The binder covered a mostly helical patch on the core domain of the adaptor protein ClpS, from an unclassified Lentisphaerota bacterium. That surface was largely greasy, made of methionine, valine, leucine and tyrosine side chains, with a charged glutamate among them. The binder was a nanobody (VHH) of 112 residues, numbered here sequentially along the chain, as is the target, without any antibody numbering scheme. All structures and outcomes below were computed, and none came from an experiment.

Target: MAMPQPDSTHKTDTVTRKELNPICQVVLFNDEANSMEYVVLCLMQVFGHNLSIAAKIMYEAHHRGRAIAEVEDESPANHHLNQLHTHGLNACVERI

Starting design: EVQLVESGGGLVQAGGSLRLSCVASGITSSGGLRAWYRQPPGNERDWVATIFEGFTMYADSVKGRFTVSRDNAKNTLYLQMNSLEPEDTATYYCWDFRRNIWGQGTLVTVSS

Folding the sequences together gives this model.
């Protein structure tokens, strides 16, 4: 007795997962309206970074105009972008 | 010249308490972000606590036991350490965010 076999068109691999939920970077831009301290606290609050990491991100954004705040899947990246915008910070999400 | 000087370290029994101080000189503004870090023997420097204006944040390992505070009139940062454990043994440093400067550190040894 043989059961019908489903078509083998379904794909479940790492490449497929990345295409459905691509890896992104959340980019923080230099901020001249908010204090450096406020930016650091926001990064700690939004991403759960410790002070050392948050400070490095803020310093890089200050000196180079932009810094990568986090690398993560697109869905959480957009959520965190919305939180940064709610705090009044200038940021975007870029696919890698 | 801007300097940070920690004091108040010493030998204490597990379960005991210490209060550390960090006096800043040459800094005219108050309310800036300040922090305590610690370096256990043979290990890297770890973040402990941060204060900015009225906001404080703590590393998970010290929450509920340590309290950071400051006296802006004296330009002094404090760390009250309660319920000390042997793993709290470290050199404790204060750090000024804006100037990215450190004090020389004060040693805390917690004996079991």

In the starting model, the binder's CDR3 placed F97 among target residues M36, E37, V40, M58 and Y59, while its neighbor R98 formed a salt bridge with E37. From CDR2, F52 lay against the target's E37 and L41, and M57 against M44. The target's L51 was surrounded by the binder's L33, Y37, W47 and W95, with Y37 also hydrogen-bonded to the target's S52. Each mutant was built on the running best and compared with it.

The opening mutant, F52V with N100D, was predicted to bind more weakly. The binder's F52 had rested on target E37 and L41, whereas N100, in CDR3, had no stable contact. The mutant could not be placed on the target with confidence, so its new contacts were unknown. Valine may have been too short to replace the ring, but the added negative charge at 100 could also have contributed.

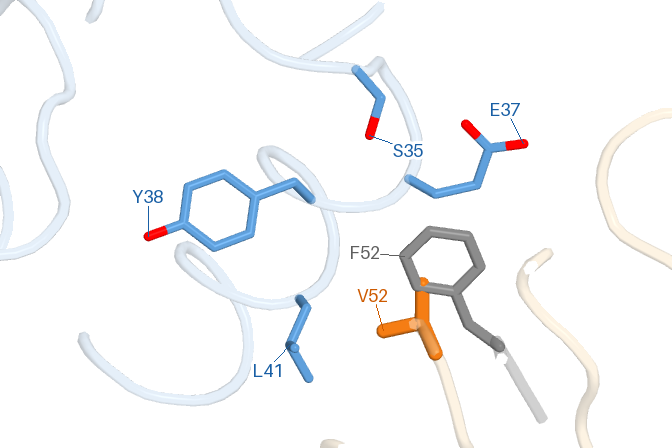
The F52V swap beside target S35, E37, Y38 and L41, with the old side chain in gray, the new one in orange and target residues in blue. Throughout, dashed lines are the polar contacts of just the one model drawn; the text follows the consensus of the predictions, so the two can differ.

F97N was predicted to be very harmful. The phenylalanine had filled the space bounded by target M36, E37, V40, M58 and Y59, and with asparagine there the model found no reliable binding position. A small polar amide gives up water to enter such a site and offers little nonpolar surface in return, which probably explains the loss.

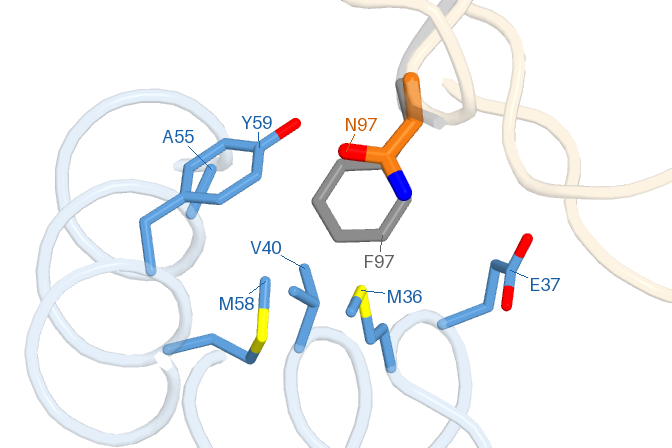
F97N, laid onto the earlier design's pose, among target M36, E37, V40, A55, M58 and Y59.

With R98M, the prediction was for weaker binding. The binder's arginine had both leaned on target E37 and paired with its charge, and the mutant's placement was uncertain. Methionine keeps a long, flexible side chain but cannot form a salt bridge, suggesting that the positive charge mattered.

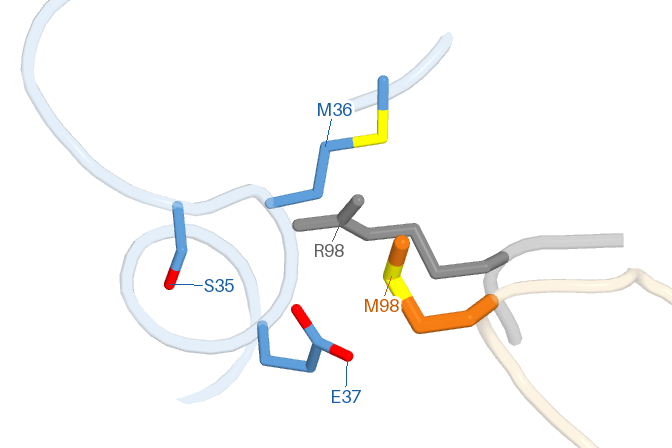
R98M near target S35, M36 and E37.

Combining F52R and M57V in CDR2 gave a mutant predicted to bind much more weakly. The original residues had covered target E37, L41 and M44, and no dependable model of the complex emerged without them. Arginine might seem a natural partner for E37, but it would also bring a charge up against the nonpolar L41. Its effect could not be separated from that of shortening residue 57.

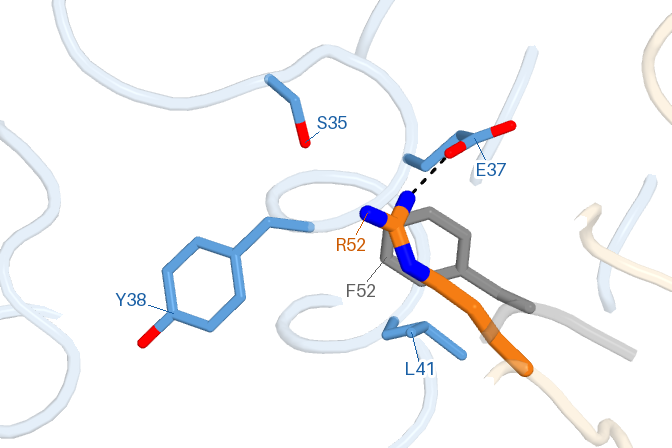
F52R with target S35, E37, Y38 and L41.

G32S, in CDR1, was predicted to be helpful, and this mutant became the running best. The glycine had made no lasting contact, and the serine only grazed target E37. Meanwhile the binder's R98 lost its close packing against E37 but kept the salt bridge. These contacts did not explain the gain, though serine is less flexible than glycine and may have steadied the loop.

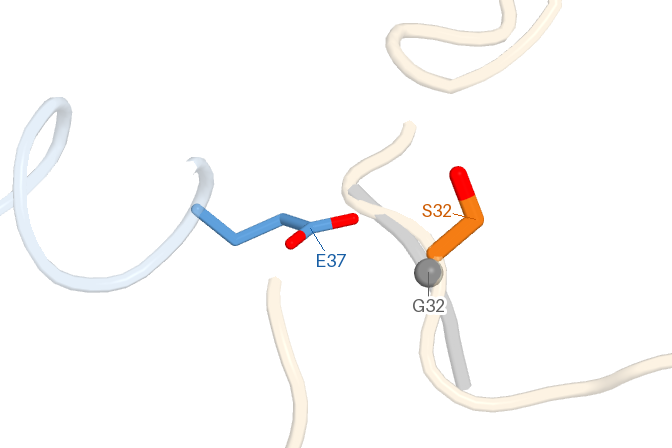
G32S next to target E37.

The pair G31T and R98E was predicted to be strongly harmful. The binder's G31 had just brushed target E37, and R98 had supplied the salt bridge to it. The mutant had no trustworthy pose. Putting a negative charge where E37 had found a positive partner was a likely cause, consistent with R98M, although the bulkier threonine in CDR1 may have added to the damage.

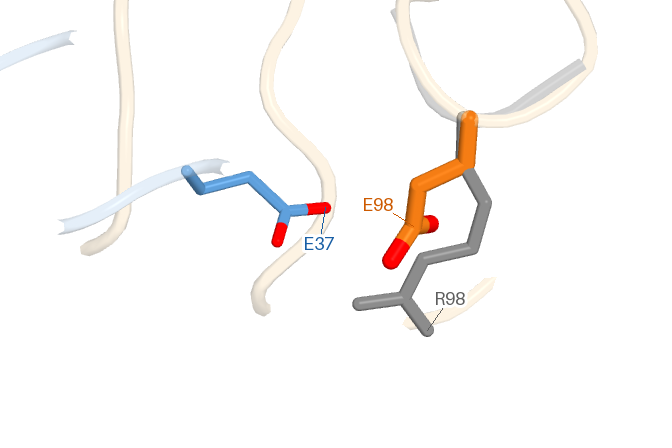
R98E, laid onto the earlier design's pose, with target E37.

F52K on its own was predicted to weaken binding greatly. The ring's contacts with target E37 and L41 gave way to a complex that could not be modelled with confidence. This single swap indicated that a positive charge near E37 was no substitute for a broad, flat side chain over L41, a reading that also fitted the earlier valine and arginine mutants.

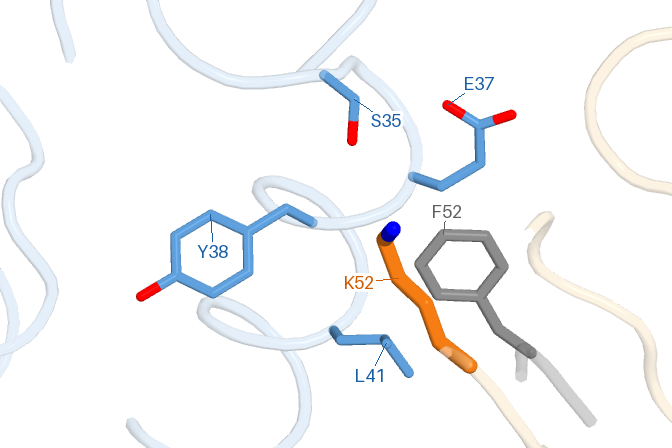
F52K alongside target S35, E37, Y38 and L41.

The mutant carrying F52Y and F97L was predicted to bind much more tightly and took over as the running best, with S32 retained. The binder's Y52 kept the contacts with target E37 and L41. L97 no longer reached M36, but still nestled against E37, V40, M58 and Y59, and its backbone gained a hydrogen bond to Y59. Elsewhere, the binder's W95 picked up A55 and Y59, and N100 came to rest on Y59. In the framework, Y37 lost its packing against target L51, and W47 lost M44 and N50.

The smaller, still hydrophobic leucine may have let CDR3 settle closer to Y59. Neither swap was tested alone, however, so the credit belonged to the pair.

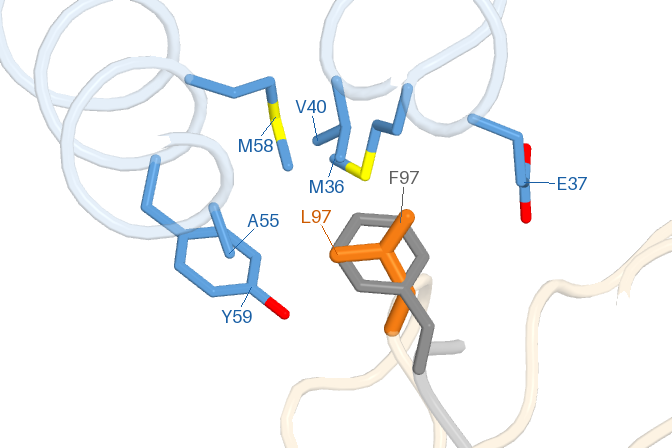
F97L among target M36, E37, V40, A55, M58 and Y59.

M57D together with N100D was predicted to be harmful. At binder position 57, the aspartate gave up the methionine's contact with target M44. At 100, the aspartate still lay against Y59, as the asparagine had. Either the lost nonpolar contact or a negative charge beside the aromatic ring could have been responsible, and this mutant alone could not distinguish them.

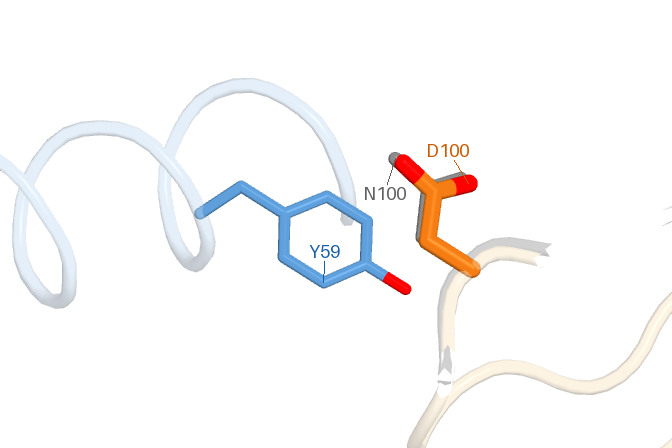
N100D beside target Y59.

For Y52S with D96Y, much weaker binding was predicted. Serine at binder position 52 lost target L41 and scarcely reached E37. In CDR3, D96 had lightly touched Y59, while the tyrosine replacing it found no steady partner. The binder's W95 and L97 both lost their packing against Y59. New contacts from F55 to L41, from L97 to M36 and from the R98 backbone to Y59 evidently did not compensate. Both removing the ring and disturbing CDR3 were plausible causes.

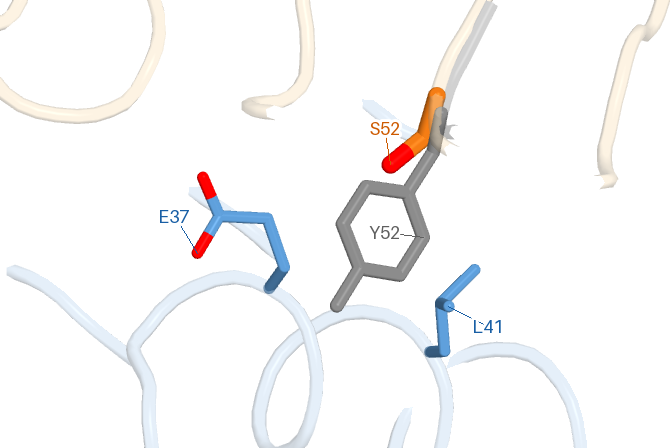
Y52S with target E37 and L41.

M57D alone was predicted to be harmless, with no clear gain either, so the running best stayed as it was. The contact with target M44 disappeared again, apparently at little cost. This pointed to N100D as the damaging swap in the earlier M57D and N100D pair, at least in that combination.

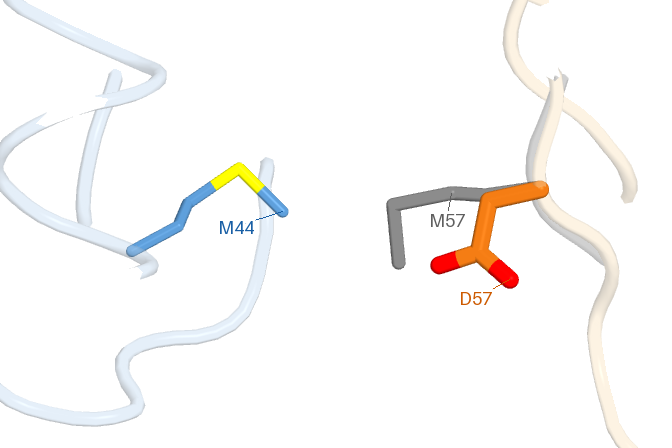
M57D near target M44.

Two CDR1 swaps, G31P and S32F, were together predicted to be highly harmful. Both binder positions made only glancing contact with target E37, before and after, and the binder even added contacts from L33 to L41 and from W47 to L51. The contacts therefore did not account for the result. A rigid proline followed by a bulky ring may have strained a loop that had held small residues.

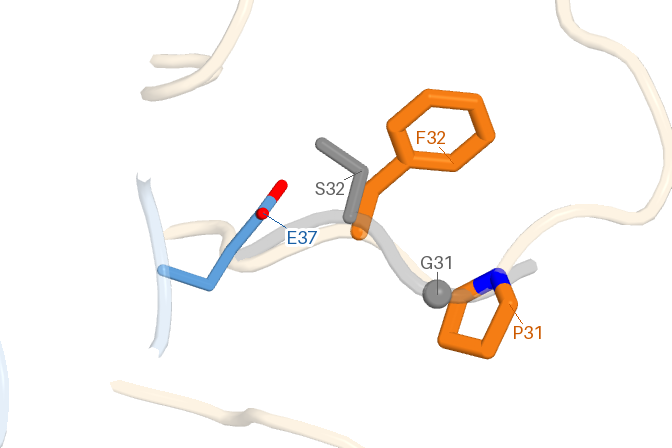
G31P and S32F beside target E37.

Y52F combined with L97V was predicted to bind far more weakly. The running best had used Y52 to cover target E37 and L41, and L97 to engage E37, V40, M58 and Y59, but the mutant could not be positioned reliably. Phenylalanine at 52 had supported the starting interface, so suspicion fell more on valine, which is shorter than leucine and branches next to the backbone. Loss of the tyrosine hydroxyl could not be ruled out as a cause.

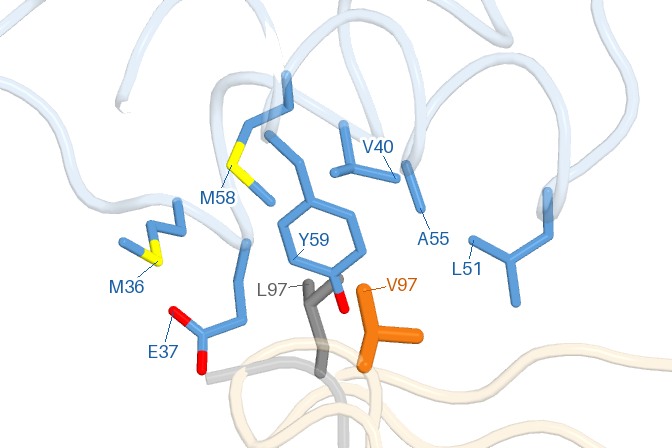
L97V amid target M36, E37, V40, L51, A55, M58 and Y59.

E53K, in CDR2, was predicted to make essentially no difference and was not carried forward. Neither the glutamate nor the lysine held any contact with the target, which probably explains why reversing the charge was tolerated.

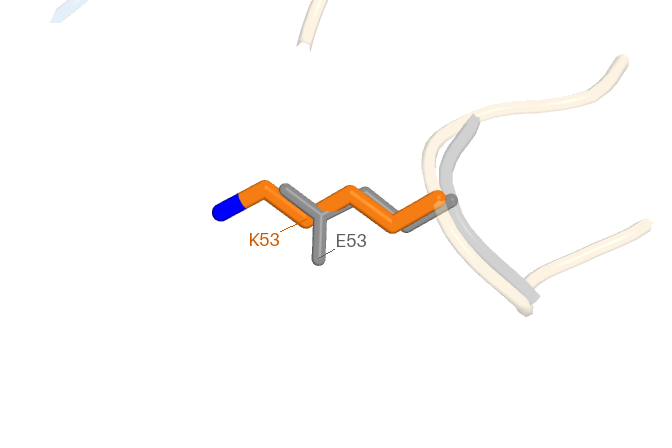
E53K, with no target residue close enough to be drawn.

Pairing F55Y with M57D was predicted to be helpful, and both swaps entered the running best. The binder's F55 had lacked a stable contact, whereas Y55 lay against target L41, which Y52 also covered. D57 once more left M44 uncontacted. Since M57D alone had been neutral on the same background, the tyrosine was the likely source of the gain, perhaps because its hydroxyl suited the partly exposed edge of the site while its ring covered the leucine.

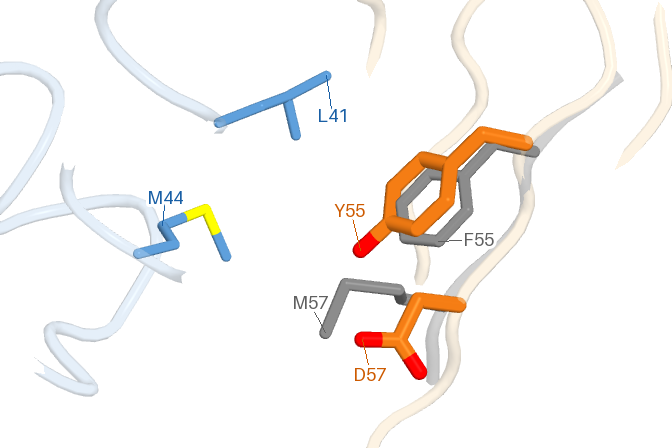
F55Y and M57D with target L41 and M44.

The CDR3 swaps D96E and N100Y were predicted to be severely harmful. Glutamate at binder position 96 lost the aspartate's faint contact with target Y59, while Y100 remained against that ring. The R98 backbone gained a hydrogen bond to Y59, but W95 lost its contact there, and the L33 backbone lost a hydrogen bond to E37. The larger side chains may have displaced the loop, though neither could be blamed individually.

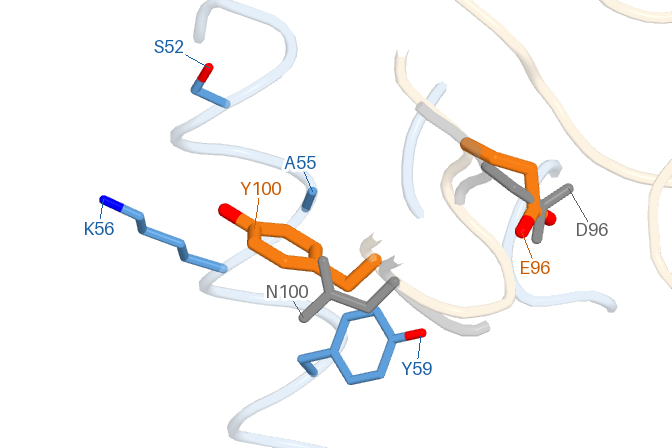
N100Y and D96E near target S52, A55, K56 and Y59.

The best design overall was the mutant that added F55Y and M57D, which differed from the start by G32S, F52Y, F55Y, M57D and F97L. It was predicted to bind much more tightly than the starting design, and its modelled interface was confident.

Final design: EVQLVESGGGLVQAGGSLRLSCVASGITSSGSLRAWYRQPPGNERDWVATIYEGYTDYADSVKGRFTVSRDNAKNTLYLQMNSLEPEDTATYYCWDLRRNIWGQGTLVTVSS

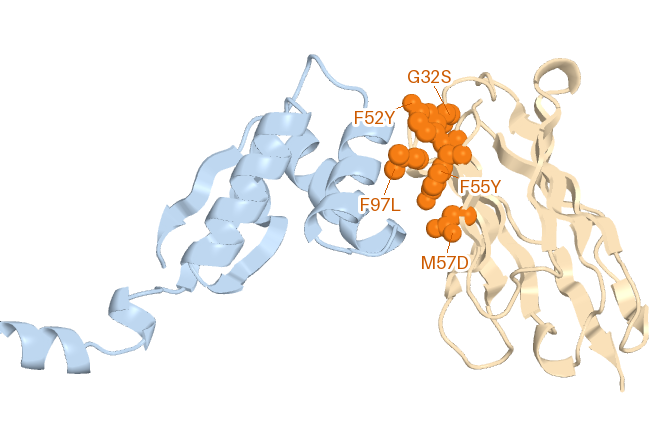
The whole final complex, with the target in pale blue, the binder in pale orange and the side chains that differ from the start as orange spheres.

For this target, the predictions favored a hydrophobic side chain at binder position 97, set against target E37, V40, M58 and Y59, with leucine in the best design. They favored an aromatic ring at 52 over E37 and L41, a tyrosine at 55 also covering L41, and arginine at 98 to pair with E37. Binder residues L33, Y37 and W95, which were never varied, enclosed target L51, with hydrogen bonds from the L33 backbone to E37 and from Y37 to S52. W95 also reached A55 and, along with the neutral N100, lay against Y59. A small serine suited position 32, while 53 and 57 tolerated the charge changes tried.

The predictions argued against a small polar residue at 97, lysine in place of the ring at 52, and removal of the positive charge at 98. On evidence from paired swaps only, they also disfavored valine at 97, small residues or arginine at 52, aspartate at 100, and larger side chains at 31, 32, 96 and 100.